Student: The target is a DUF192 domain-containing protein from Acidobacteriota: MIPFLLAVVLAGQAATPTCVLPDNTVVSLELAVTDEQKAVGLMFRDVLPPNHGMLFLFDREDYLPFWMKNTLIPLDFIWLDASGTVVDVKASVPPCKLDPCPSYKPSRPARAVLELAAGQAAAHGVKPGVRLTFTAVPGYPVAGEGRR

The starting minibinder is: ESLIRKLIKELFDPEFFYQLFGKFNPNDEDLKKMYKMYLLALKNKGEKPISFEEFLEEYKKAQ

Co-folded model of the target and the binder:
């Protein structure tokens, strides 16, 4: 039995995905890549720290409707294109525990969605047309968006 | 009511399930996906998950 097997597994999880906002604030990201991760999202969370967010990644650009079913804290929804540029923002979306929950859609197709604690988009200058910088996010931004 | 049963009731809400999967009755693959969702929802709660077999029994009880 190799005594360092646990340490190797833990070291493989050391890199944290991040996003840099227009004012150079760094946000630590949880990634939602699988359908199950996206479906759960931030449901049942009691808190989302202001320097933390969840980034939802999709295989193609589409109108990506989002909702707050079983989401206990208010959130900002930020829709992003393949390059990491903000397409649309829905600020301070309220919690929803009572069916039916509204669905929120972007004005144009998006490739990813960033969820932040309510108020963080406005506080850090996140608005349509702004490009965000991502680190340690596999496959995003999409390398082929303008440089084939 | 235990956290497990609360999560199962929320995940198996017929209107939630329909809005997510476009149908009212889960098949076996849907139930496996719902178990993964249950595990994800527990991740930040510090609770030990029940087995898939126990999850299915709780689902049947909630019907």
């Amino acid at each position: 039995m190799i005594p360092f097997l646990l340490a190797v597994v833990l070291a493989g999880q050391a890199a944290t995905p991040t996003c840099v906002l227009p004012d150079n604030t760094v946000v630590s990201l949880e990634l939602a890549v699988t359908d199950e991760q996206k479906a759960v999202g931030l449901m049942f969370r009691d808190v989302l720290p202001p320097n933390h967010g969840m980034l939802f990644l999709f295989d193609r650009e589409d109108y990506l409707p989002f909702w707050m079913k079983n989401t206990l804290i208010p959130l900002d929804f930020i829709w992003l294109d393949a390059s990491g540029t903000v397409v649309d923002v829905k600020a301070s979306v309220p919690p929803c525990k009572l069916d039916p929950c509204p669905s929120y859609k972007p004005s144009r197709p998006a490739r990813a969605v960033l969820e932040l604690a309510a108020g963080q988009a406005a506080a850090h200058g996140v608005k349509p047309g702004v490009r965000l910088t991502f680190t340690a996010v596999p496959g995003y931004p999409v390398a082929g968006e303008g440089r084939r | 009511e235990s956290l497990i049963r609360k999560l199962i009731k929320e995940l198996f809400d017929p209107e939630f399930f329909y809005q997510l999967f476009g149908k009212f009755n889960p098949n076996d693959e849907d139930l496996k996906k719902m178990y993964k969702m249950y595990l994800l929802a527990l991740k930040n709660k510090g609770e030990k998950p029940i087995s898939f077999e126990e999850f299915l029994e709780e689902y049947k009880k909630a019907q």

All structures here are computed, so every effect on binding is a prediction rather than a measurement.

With E15D and A41K, does the binder become less sticky? Its E15 has no steady partner, and its A41 rests against target F44.

Tutor: Yes, less sticky in the prediction, with no reliable placement. Lysine may crowd the aromatic ring, though either change could be responsible.

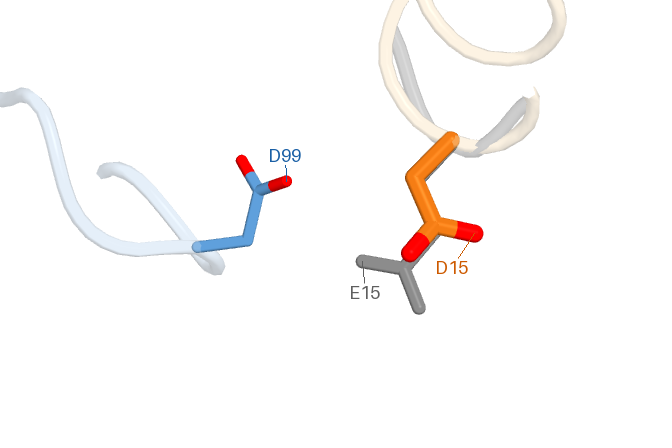
E15D overlaid on the earlier pose near target D99, with the old side chain gray, the new orange and target residues blue. Here and below, any dashes link polar atoms that lie close in one sampled model; a bond that most other predictions lack is treated as absent in the text.

Student: Is D13I with F16R better, worse or the same? Binder D13 pairs with target K69 near the like-charged D99; F16 touches target M43, W67 and K69.

Tutor: About the same, as modelled. I13 has no steady partner, and R16 keeps W67 but sits near positive K69. New hydrogen bonds from binder N44 to the target backbone may offset the losses.

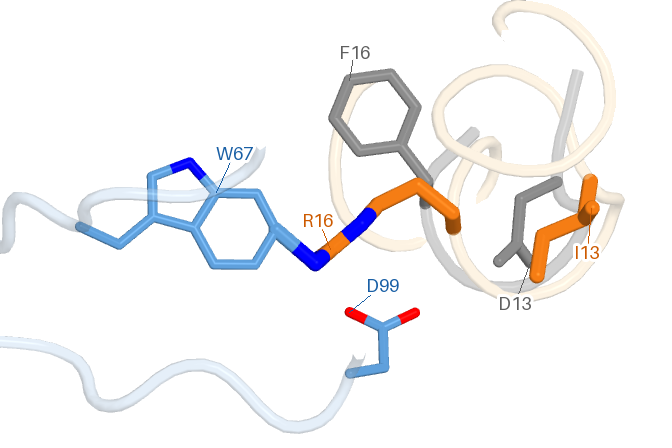
F16R and D13I near target W67 and D99, the old binder overlaid on the new pose.

Student: Does D13N alone, removing that charge beside target K69 and D99, reduce binding?

Tutor: No, predicted binding holds. N13 hydrogen-bonds to D99, so losing both an attraction and a repulsion may even out.

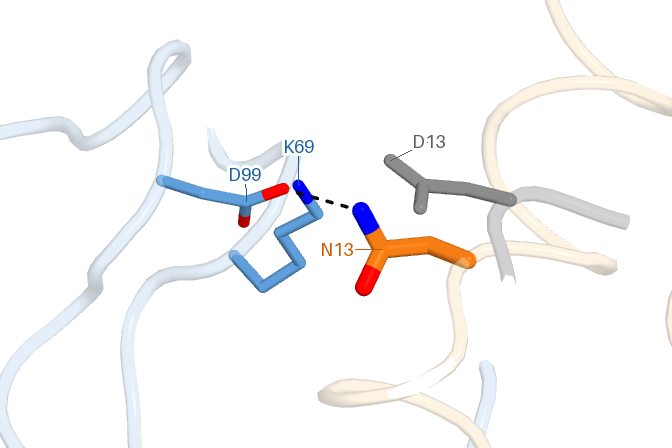
D13N with target K69 and D99.

Student: How do L20I and N44S affect the favourability of binding? Binder L20 touches target A39, and N44 touches target R45.

Tutor: It is essentially unaffected in the model. Both similar replacements keep those partners. The starting design remains the reference.

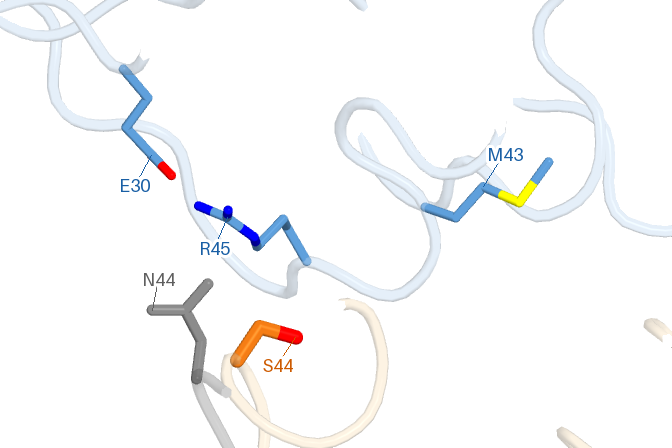
N44S with target E30, M43 and R45.

Student: Which binds more tightly, the reference or M37F with L40K? Binder M37 touches target E36, A39 and V40; L40 touches target E36, Q37 and V40.

Tutor: The reference is predicted to, and the variant's position is uncertain. A rigid ring or a charge may suit this target helix poorly.

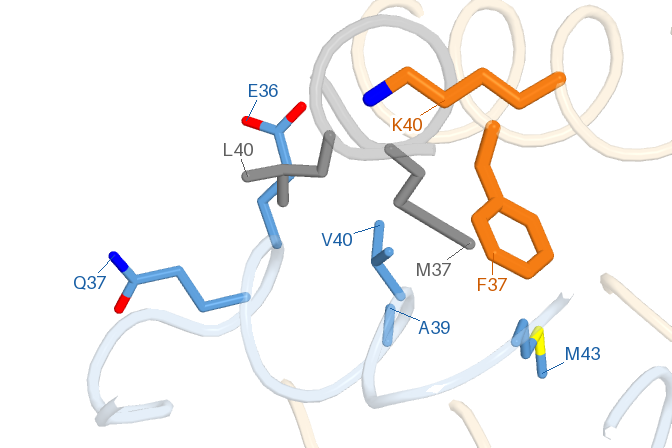
M37F and L40K with target E36, Q37, A39 and V40.

Student: How would L3I and K36H alter the interaction? Binder L3 has no steady contact, and K36 lies against target E36.

Tutor: They are expected to strengthen it, giving a new reference. I3 stays uninvolved and H36 keeps E36. Binder L11 now reaches target F44, and N44 bonds to the target G41 backbone, while some other hydrogen bonds disappear. Neither change can take sole credit.

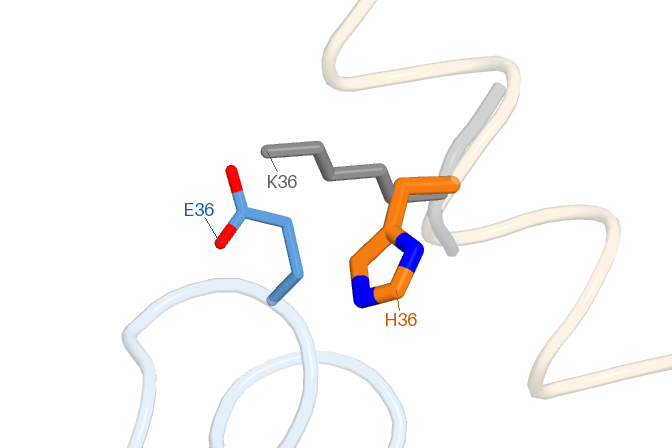
K36H with target E36.

Student: Does L20V, at the contact with target A39, make the binder less sticky?

Tutor: No, it is predicted to be stickier, and becomes the reference. V20 keeps A39, and binder E10 gains a salt bridge to target K97. Perhaps the smaller side chain lets the binder settle differently.

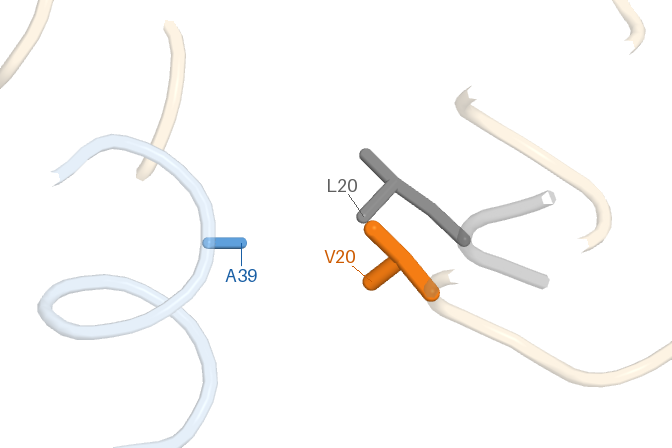
L20V with target A39.

Student: Is Q19M with M37W better, worse or the same? Binder Q19 touches target W67, and M37 touches target E36 and V40.

Tutor: Far worse, as computed, with no dependable binding arrangement. Tryptophan may be too bulky against the target helix, but Q19M could contribute.

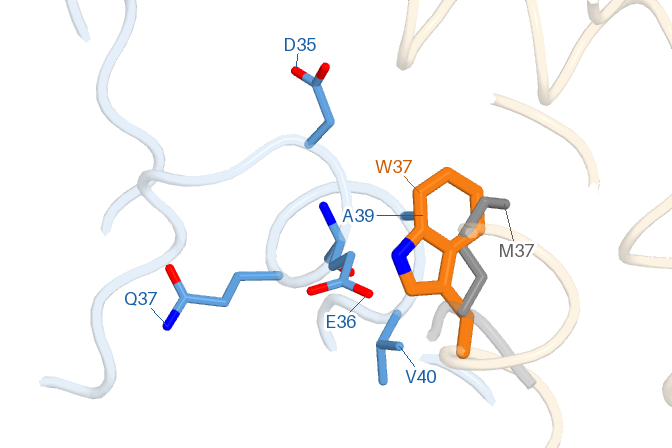
M37W with target E36, A39 and V40.

Student: Do F16Y and L40F reduce binding? Binder F16 touches target A39, M43 and W67; L40 still meets target E36, Q37 and V40.

Tutor: Yes, predicted binding falls sharply, and the docking is unresolved. Both changes add bulk where space may be short.

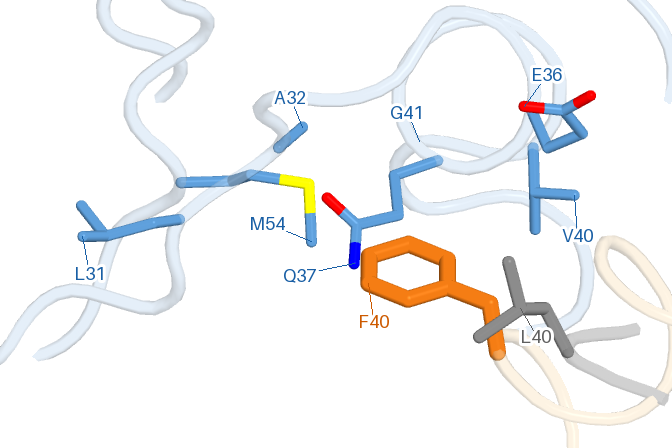
L40F with target E36, Q37 and V40.

Student: How do D13L and M37F affect favourability? Binder D13 pairs with target K69, and M37 rests on target E36 and V40.

Tutor: It goes down steeply in the model, without a trustworthy complex. Position 13 tolerated other replacements, so I suspect the ring at 37, though it is not isolated.

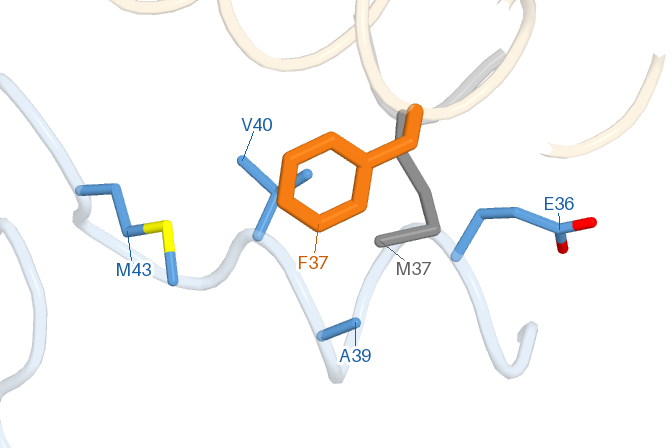
M37F with target E36, A39, V40 and M43.

Student: Which binds more tightly, the reference or H36K? Binder H36 only grazes target E36.

Tutor: The reference, by a wide predicted margin; the variant has no clear placement. The contacts don't explain this, since lysine should suit a neighbouring glutamate.

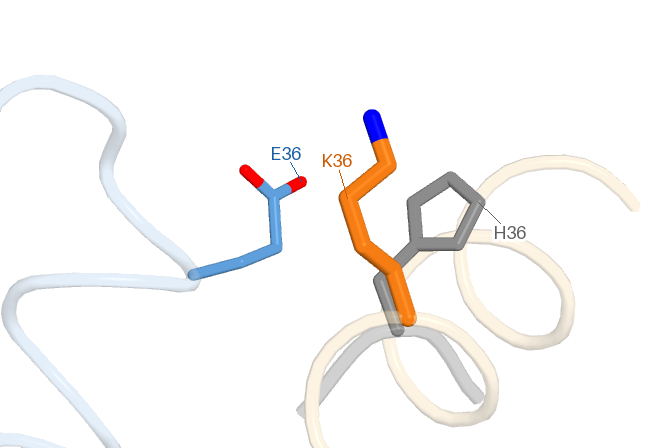
H36K with target E36.

Student: How would N44E alter the interaction? Binder N44 hydrogen-bonds to target R45 and the backbone of G41 and M43.

Tutor: It is expected to weaken it greatly, leaving the pose in doubt. Glutamate is longer and cannot donate hydrogen bonds as asparagine does, which probably outweighs any attraction to R45.

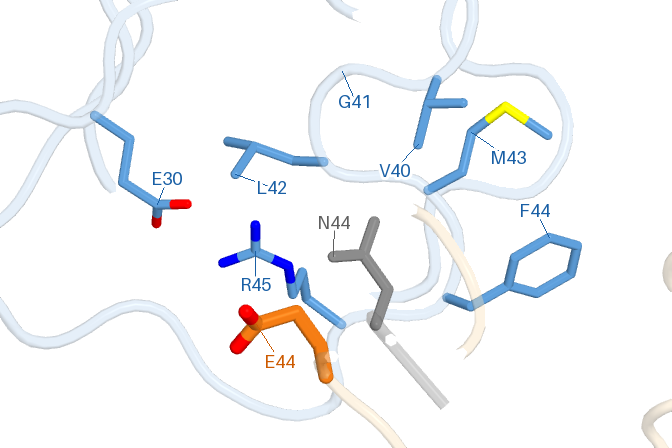
N44E with target G41, M43 and R45.

Student: With H36K and L40V together, is the binder less sticky? Its H36 skims target E36, and L40 touches target E36, Q37 and V40.

Tutor: No, far stickier in the prediction, so this becomes the reference. K36 lies against target E36, and the new valine keeps target Q37 and V40. Binder E15 gains a salt bridge to target K69 and a hydrogen bond to the C101 backbone, while the K97 bridge and F16's contact with W67 go. Since H36K alone fares badly, L40V makes the difference here, perhaps by letting the binder sit closer.

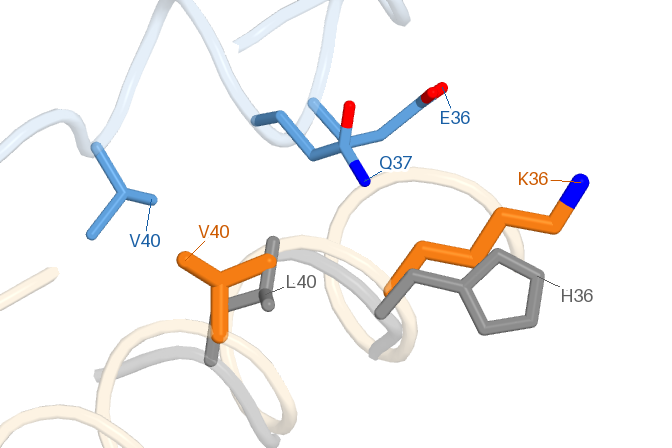
L40V and H36K with target E36, Q37 and V40.

Student: Is E15K with N44E better, worse or the same? Besides those new bonds, binder E15 touches target W67, D99 and P100; N44 bonds to target G41, M43 and R45.

Tutor: Far worse, as modelled, with no convincing fit. K15 would face positive K69, but N44E was already damaging alone, so its share is unclear.

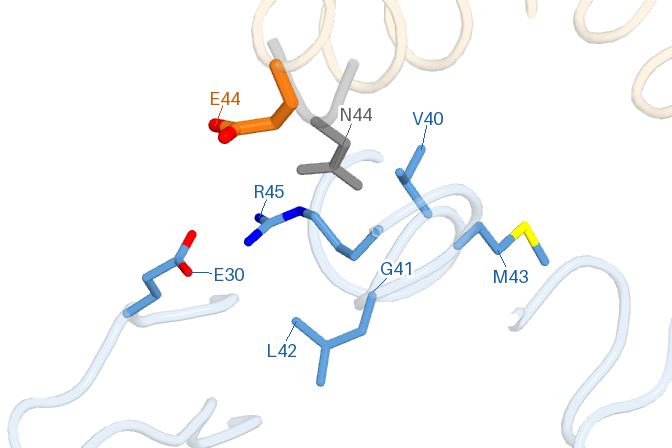
N44E with target G41, M43 and R45.

Student: Do L11F and A41V reduce binding? Both original residues rest on target F44.

Tutor: Yes, the predicted drop is large. Both keep F44 and reach target V40, and F11 adds M43. Yet binder F16, M37 and V40 lose target A39, V40 and Q37, respectively, while some other contacts form. The extra bulk may shift the binder from its best fit.

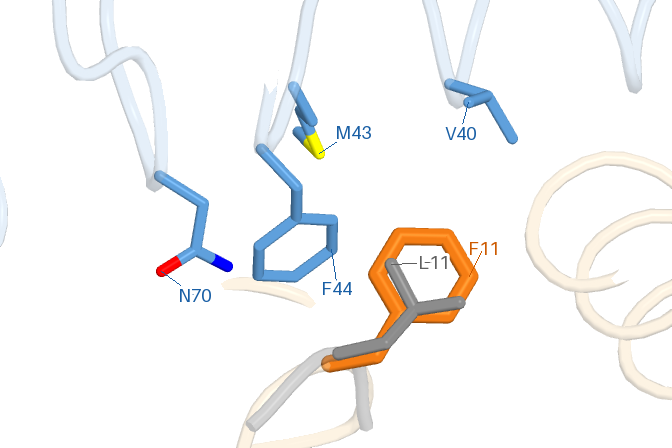
L11F with target V40, M43 and F44.

Student: How do L11M and K36Q affect favourability? Binder L11 touches target F44, and K36 touches target E36.

Tutor: It goes down in the prediction. Both partners remain, but binder F16 loses target A39. Removing the positive charge near E36, or reshaping position 11, may be the cost.

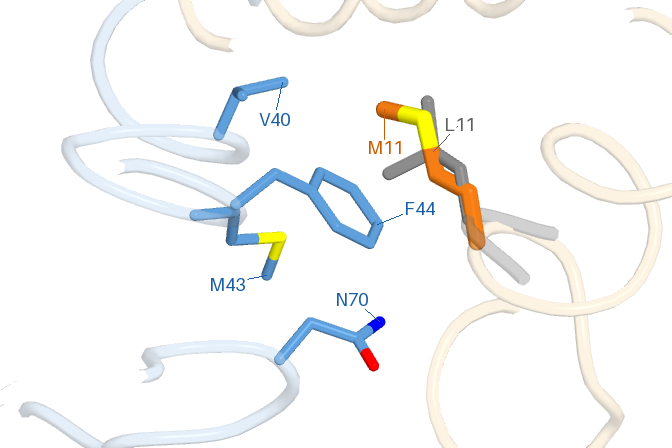
L11M with target V40, M43 and F44.

Student: Which binds more tightly, the reference or L7I with A41D? Binder L7 and A41 both contact target F44.

Tutor: The reference is predicted to, by far; the variant cannot be placed with confidence. Burying aspartate against a nonpolar ring is the likelier problem.

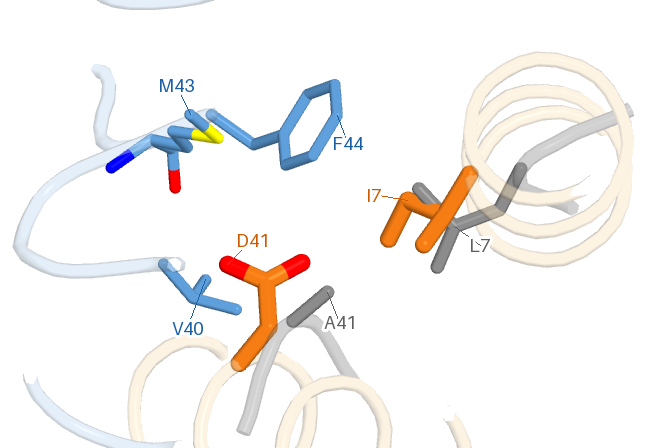
A41D and L7I overlaid on the earlier pose near target V40, M43 and F44.

Student: How would M37K and N44K alter the interaction? Binder M37 touches target E36, A39 and V40; N44 bonds to target G41, M43 and R45.

Tutor: They are expected to weaken it greatly, and no credible complex emerges. One lysine would meet a partly nonpolar patch and the other positive R45; either could hurt.

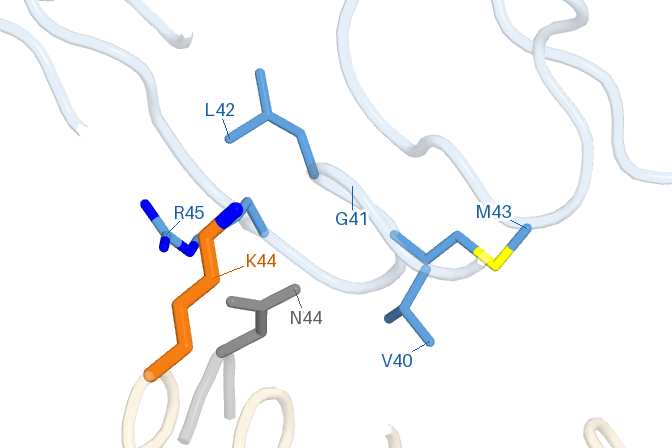
N44K overlaid on the earlier pose near target G41, M43 and R45.

Student: Which design is best overall, and what does this target want?

Tutor: The best carries L3I, L20V and L40V, with position 36 back to lysine. It is predicted to bind far better than the start, with a confidently modelled interface: ESIIRKLIKELFDPEFFYQVFGKFNPNDEDLKKMYKMYLVALKNKGEKPISFEEFLEEYKKAQ

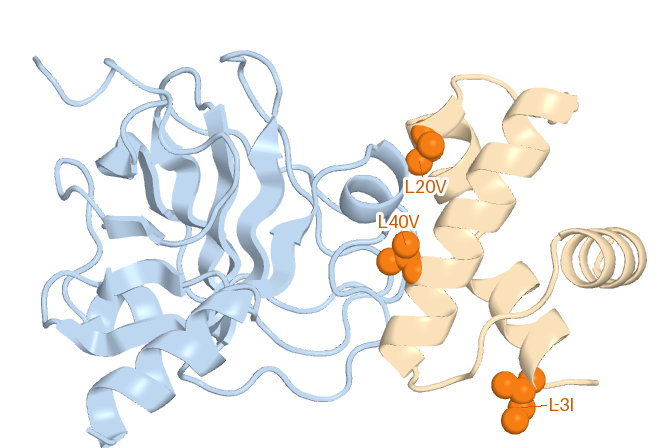
The final complex, target pale blue and binder pale orange, with side chains that differ from the start as orange spheres.

Tutor: The predictions favor nonpolar binder residues L7, L11 and small A41 around target F44, with F16 against target A39 and M43. Along the target helix, they favor flexible M37 and compact valine at 40, paired with K36 beside target E36. Valine also suits binder position 20.

Among polar contacts, they favor neutral N44 bonding to the target's loop backbone and acidic E15 facing target K69; position 13 looks more forgiving. They argue against rings or lysine at binder positions 37 and 40, added bulk or charge around target F44, and long charged side chains at binder position 44, though most of those warnings come from paired changes.